# Nanobody design review: the MbcA/ParS/Xre antitoxin

The target was an MbcA/ParS/Xre antitoxin family protein from Oceanospirillales.

Target sequence: MTSTNAREVPDEALVLGTAIANLRPLLDLTHAELHKIIGRDRKTIARSGIEPASPSGQLATLLIRVYRSAHVLMGDDNGVIHWLNTRNKAFGRQPKELLFTTQGLVSVVSYLDAHRGKV

Starting nanobody, numbered sequentially along the chain: QVQLVQSGGGLVQAGGSLRLSCAASVRLSSIFVMGWYRQAPGKQRELVADINIRGITNYADSGKGRFTISRDNAKNTVYLQMNRLKPEDTAVYYCHAILISSGLNEAWGQGTQVTVSS

Folding the sequences together gives this model.
Amino acid sequence: MTSTNAREVPDEALVLGTAIANLRPLLDLTHAELHKIIGRDRKTIARSGIEPASPSGQLATLLIRVYRSAHVLMGDDNGVIHWLNTRNKAFGRQPKELLFTTQGLVSVVSYLDAHRGKV
Amino acid sequence: QVQLVQSGGGLVQAGGSLRLSCAASVRLSSIFVMGWYRQAPGKQRELVADINIRGITNYADSGKGRFTISRDNAKNTVYLQMNRLKPEDTAVYYCHAILISSGLNEAWGQGTQVTVSS
């Protein structure tokens, strides 16, 4: 962290914060919903980003993985939003409802990974 | 690796305008978010504006109402139109892109100097 030119490795916290702030509307999440999912409010994200190794950073990374894996399977953002808000027989509820606990979020990631042919 | 090539910038009088361009080596449809940061001497790099894959824009307060970010998918290029420039806008402006493929990946442009004289 002793060099500061433009070709250096970027600030990881700033990058993750930018990614998650831009992800929110793609999943049709409110600011309050995102705060509940990852445990960090929008003002703090804008000011300080999200350190990837932190609890909030790990949750944010999982949420990005949900989007990425769902987008691969569903083909577009409208398909992702529709899937999140439609009752899924495997869960007995809308997948979006599971995003609000750590266990639920991991379950959604695992489901999507299994359907992409990943373990 | 994604390449970002910047153009535009330079010296301009206060109140003037500049348009920065950033051409990507890949289709913009494969880039999750793209935009600009700037860094003035002795200051931390700060977000100026970005636009995501769905065309949703975000602006820092310092340039809100004066700066407009847009994209041209046919040219794989994102633009920052900067109007009513002030001396405090003087900085090196860096184009930035985030991709989410196998993980969170990023690329930076080479930087372009914007100098606003009084």

Every structure and binding outcome described here is a computational prediction, and none was measured in an assay.

## CDR3 and target residues V15 to A19

The first mutant, I98M, replaced a CDR3 isoleucine that lay against the target's V15, T18 and A19. Predicted binding was much weaker than for the starting design, which remained the incumbent. The mutant could not be placed reliably on the target, so no contacts could explain the loss.

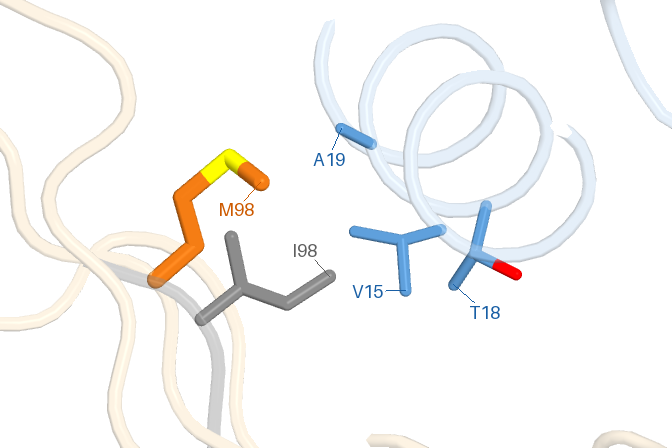
I98M near target V15, T18 and A19, with the old side chain in gray, the new one in orange and target residues in blue. In every panel, a dashed line is a polar contact in that particular model; only those that persist from model to model count as bonds in the text.

I98M+E106S paired the same substitution with removal of a CDR3 glutamate that rested on target V15. Predicted affinity increased sharply, and this mutant became the incumbent. M98 touched target A19, while S106 made no lasting contact. Elsewhere, binder Q44 gained a hydrogen bond to the backbone of target V9. Serine had rescued the methionine variant, perhaps by removing a charge from beside nonpolar V15, although E106S was never tested alone.

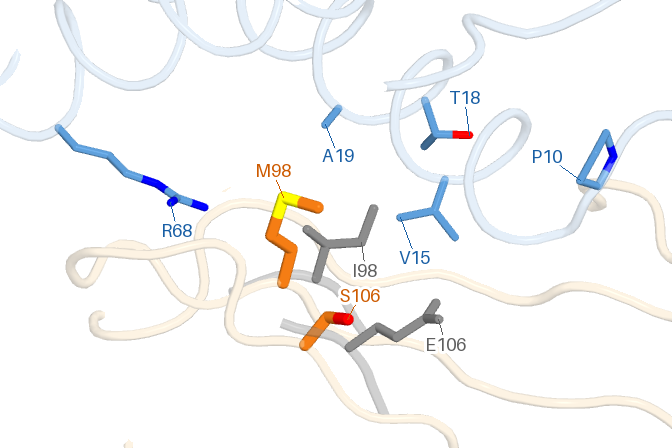
I98M+E106S with target P10, V15, T18, A19 and R68.

## CDR2 and CDR3 around target N22 and R68

N52L+S101D altered two hydrogen-bonding positions. Binder N52 had bonded to both the side chain and backbone of target N22, and S101 had a backbone hydrogen bond with target R68. The pair was computed to be highly unfavorable and was discarded. No dependable binding mode emerged. Leucine cannot reproduce asparagine's side-chain hydrogen bonds, but the aspartate may have contributed too.

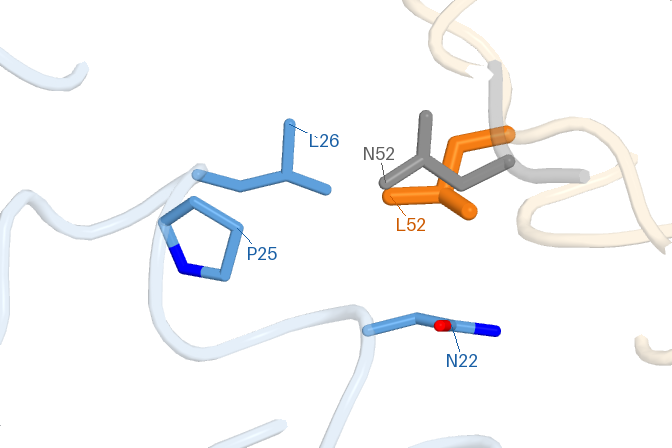
N52L beside target N22, P25 and L26.

D50M+G103Y enlarged two binder residues: D50, which touched target T18 and hydrogen-bonded to N22, and G103, which had a backbone hydrogen bond with target R68. Predicted binding was weaker, so the incumbent stayed. M50 lay against T18 and N22, and Y103 reached target T61. Both original hydrogen bonds were gone, and either loss could have mattered.

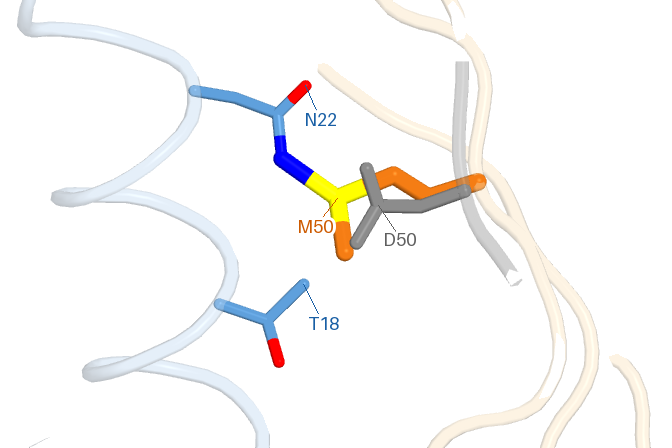
D50M beside target T18 and N22.

D50S instead shortened the aspartate that met target T18 and N22. It was predicted to strengthen binding greatly and was carried forward. Serine kept the hydrogen bond to N22 but left T18, which binder L47 now touched. Binder R45 also reached target L14, and N52 reached target L26. A small, neutral hydroxyl probably satisfied N22 without the cost of burying a carboxylate.

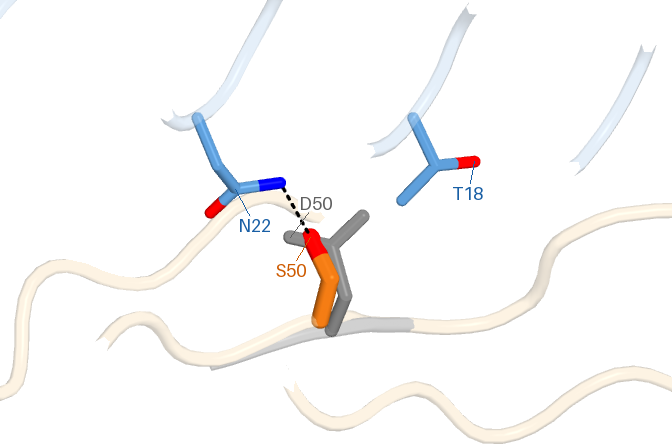
D50S beside target T18 and N22.

I100D put a charge in place of a CDR3 isoleucine that sat against target Y67 and H71. Predicted affinity decreased steeply, and the substitution was dropped. The aspartate left both rings and only grazed target R68, forming no salt bridge. It may have paid for shedding water without finding a partner in return.

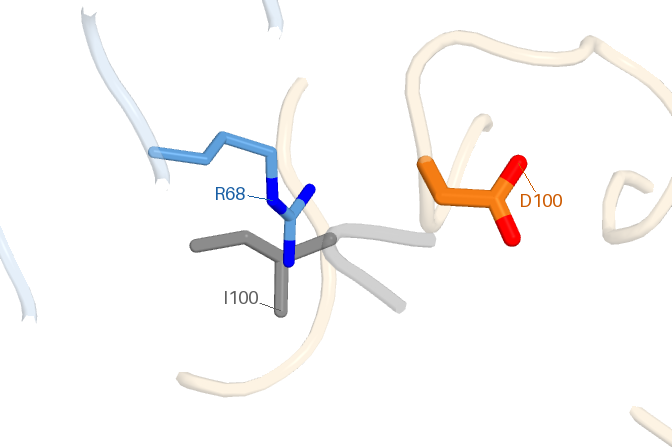
I100D near target R68, with the old binder superimposed on the new pose.

## From target D77 back toward N22

R54H replaced a CDR2 arginine that touched target L26 and formed a salt bridge with target D77. Predicted binding was far weaker, leaving the incumbent unchanged. Histidine still met both residues, but with a hydrogen bond to D77 in place of the salt bridge. Being shorter and mostly neutral, it probably complemented this acidic spot less well.

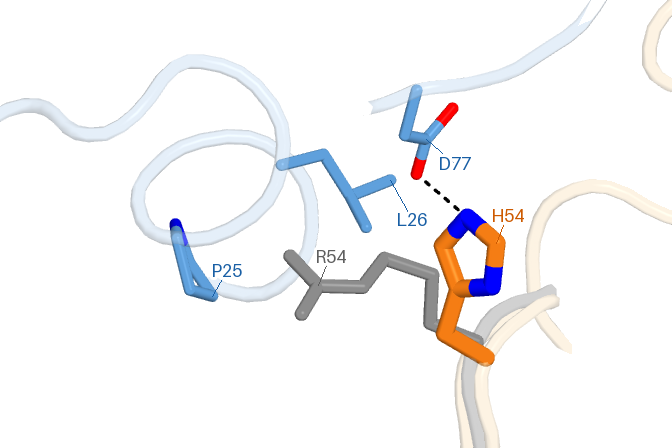
R54H with target P25, L26 and D77.

I100A trimmed the isoleucine that lay against target Y67 and H71. Predicted affinity was essentially unchanged, and I100 was retained. Alanine gave up the ring contacts but had a backbone hydrogen bond with target R68. Bulk therefore seemed dispensable here, suggesting that the trouble with aspartate had been its charge or polarity.

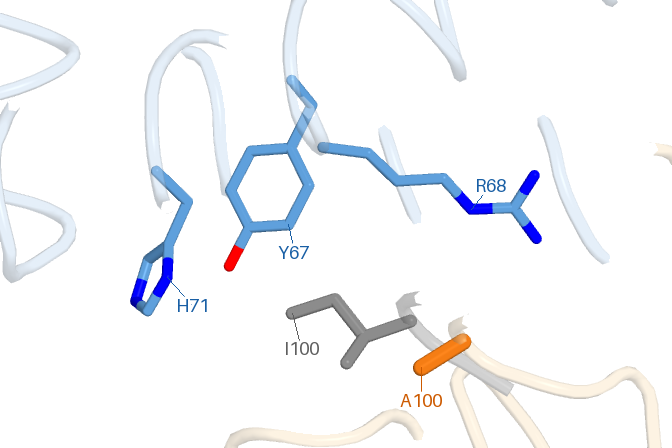
I100A with target Y67, R68 and H71.

S50D+N105E reversed the earlier substitution at binder S50, a hydrogen-bond partner of target N22, and acidified CDR3 N105, which had no persistent target contact. The combination was predicted to weaken binding severely and was rejected. D50 again met T18 and N22, while E105 found no partner. Binder N52 traded its hydrogen bond to the N22 backbone for one to the side chain, and lost target L26. The result agreed with the earlier preference for serine, though an effect of E105 could not be excluded.

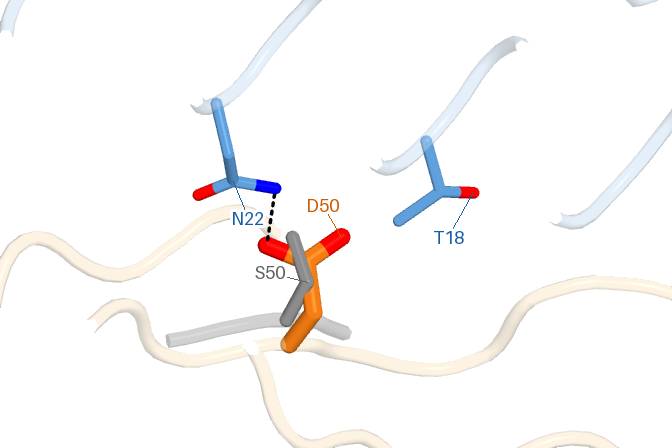
S50D beside target T18 and N22.

## CDR1 and target A19 to L26

V33E exchanged a CDR1 valine, in contact with target A19 and N22, for glutamate. Predicted affinity decreased, and valine was kept. E33 reached target T18 and hydrogen-bonded to N22 and the backbone of A19, but binder Y37 lost its hydrogen bond to T18. The new bonds apparently did not repay the cost of fitting a longer, charged side chain into the site.

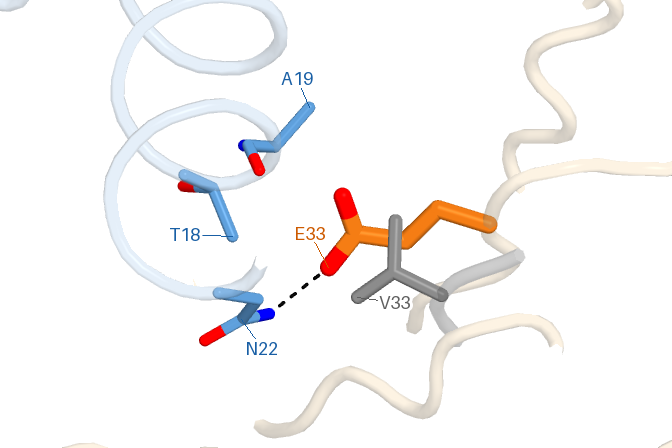
V33E with target T18, A19 and N22.

V33T+I100N made two nonpolar binder positions polar, one facing target A19 and N22, the other target Y67 and H71. The pair was computed to be unfavorable and was not adopted. T33 kept valine's contacts and added a hydrogen bond to N22, whereas N100 merely brushed target R68. Each position had already fared poorly with an acidic residue, so polarity may have been costly at either.

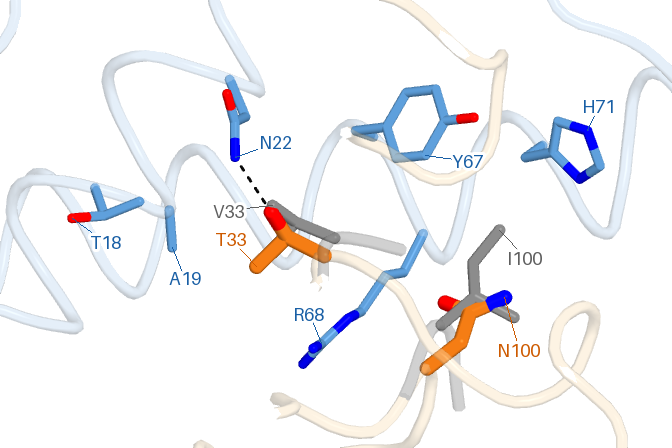
V33T+I100N with target T18, A19, N22, Y67, R68 and H71.

F32W enlarged the CDR1 aromatic residue that nestled among target A19, L23, L26 and Y67. Predicted binding was stronger, and the mutant took over as incumbent. Tryptophan kept those contacts and extended to target I64, probably filling the hydrophobic patch more completely. Binder M98 also gained target V15 and T18, and L104 gained V15. The salt bridge from binder R54 to target D77 disappeared, so that bridge alone may not explain arginine's advantage over histidine.

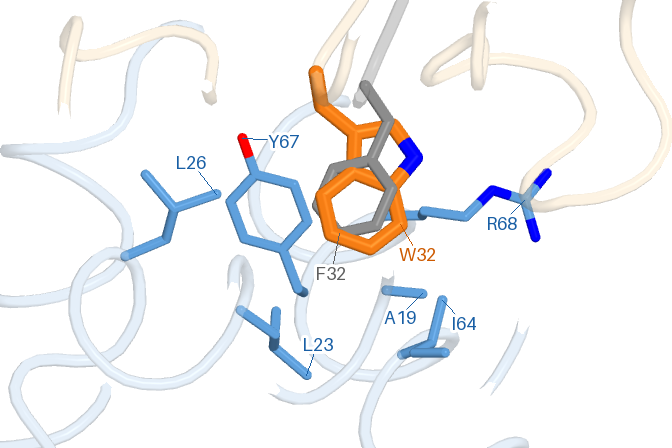
F32W among target A19, L23, L26, I64, Y67 and R68.

## The rim of the interface

I56N introduced an amide at a CDR2 position that leaned on target P25. Predicted binding hardly changed, and the incumbent stood. Asparagine maintained the P25 contact, suggesting a site exposed enough to accept a polar group.

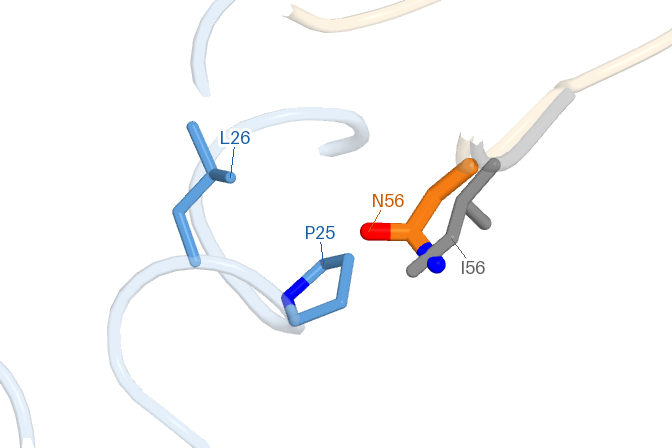
I56N near target P25 and L26.

L104F placed an aromatic ring where a CDR3 leucine had met target V15 and L16. The substitution was computed to be roughly neutral and was not kept. Phenylalanine left those residues and only skimmed target R68, whose backbone hydrogen bond with the binder shifted from S101 to L99. The loop seemed able to rearrange at little net cost.

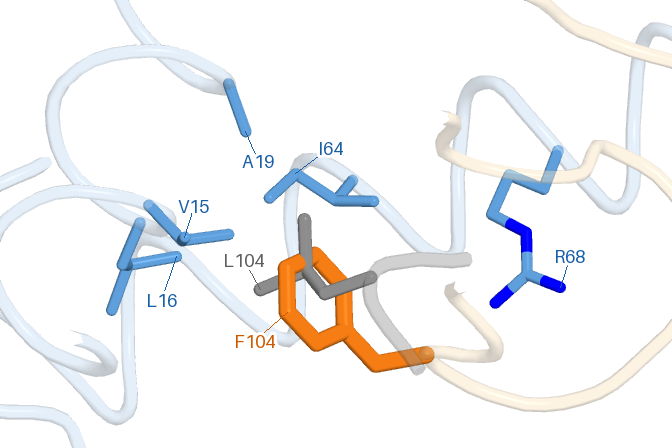
L104F with target V15, L16, A19, I64 and R68.

I53L changed the branching of a CDR2 residue that touched target L26. Predicted affinity stayed level, so isoleucine remained. Leucine made only glancing contact with target L26, Y67, H71 and D77, which implied that a close fit here contributed little.

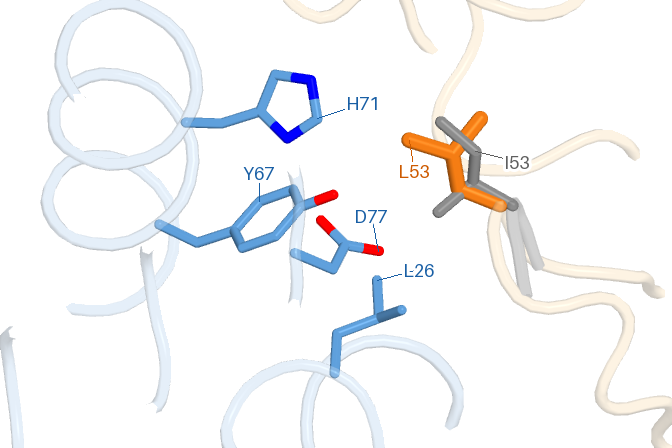
I53L with target L26, Y67, H71 and D77.

L99F+I100A altered neighboring CDR3 residues. L99 had lightly touched target R68, while I100 had a backbone hydrogen bond with R68 and lay against target H71. Predicted binding was much weaker, and the pair was set aside. Both new residues made only marginal contact with R68. Binder M98 lost target V15 and T18, and L104 lost V15. Since I100A had been tolerated earlier, the phenylalanine may have displaced the loop, but that earlier test preceded F32W and did not isolate the cause here.

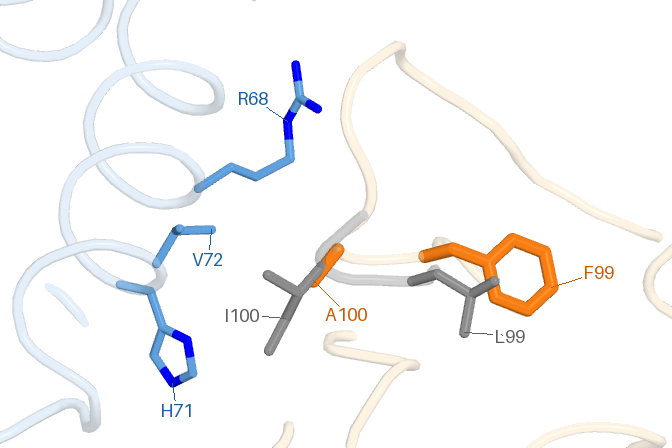
L99F+I100A with target R68, H71 and V72.

I56V shortened the isoleucine resting on target P25. It had no appreciable effect on predicted binding, and the incumbent was retained. Valine still reached P25, and like asparagine it suggested that this position was undemanding.

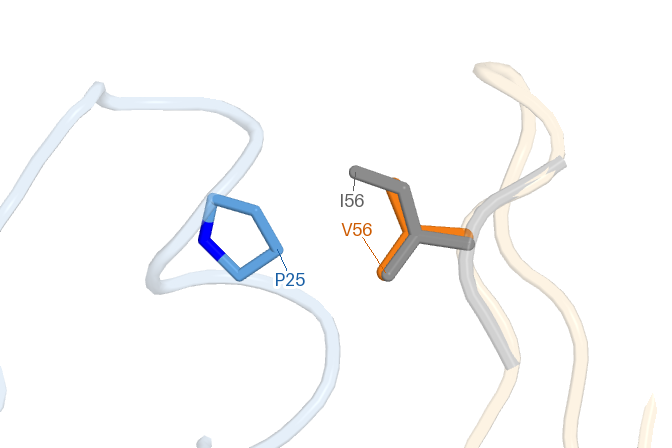
I56V beside target P25.

## What the target wants from a binder

The best design was F32W+D50S+I98M+E106S. Its predicted binding was far stronger than that of the starting nanobody, and its interface was modelled with confidence.

Final sequence: QVQLVQSGGGLVQAGGSLRLSCAASVRLSSIWVMGWYRQAPGKQRELVASINIRGITNYADSGKGRFTISRDNAKNTVYLQMNRLKPEDTAVYYCHAMLISSGLNSAWGQGTQVTVSS

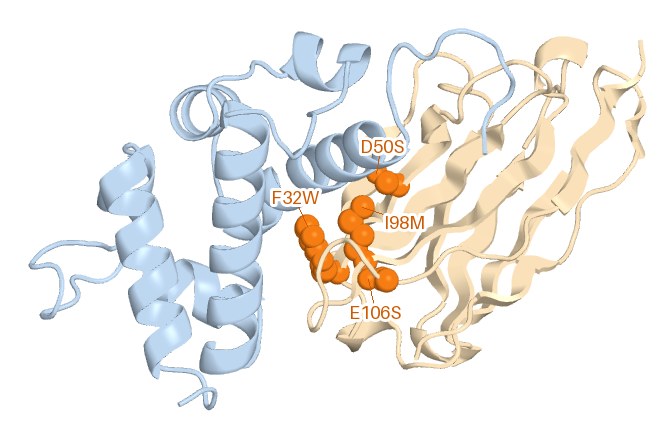
The final complex, with the target in pale blue, the binder in pale orange and the side chains that differ from the start as orange spheres.

The predictions favored a large aromatic residue at binder position 32, with tryptophan covering target A19, L23, L26, I64 and Y67. Around target N22 they favored neutral hydrogen-bond partners, especially a small serine at binder position 50, alongside the retained N52 and N58 and a nonpolar V33. Arginine was preferred to histidine at binder position 54, facing target L26 and D77.

The target's stretch from L14 to A19 was covered by binder M98 and L104 and by framework residues Y37, R45, L47 and W108, while Q44 held the backbone of target V9. These framework positions were never varied. Methionine at 98 was favored only in the company of S106. Binder position 100 accepted isoleucine or, before the change to W32, alanine, both of which could keep CDR3 in backbone hydrogen bonds with target R68. Positions 53, 56 and 104 tolerated the substitutions tried without a predicted gain.

The predictions argued against acidic residues at binder positions 33, 50 and 100, and against combining E106 with M98. Extra hydrogen bonds did not ensure stronger predicted binding. Overall, the models favored close nonpolar contact along the target's helices, with compact, uncharged polar groups meeting N22.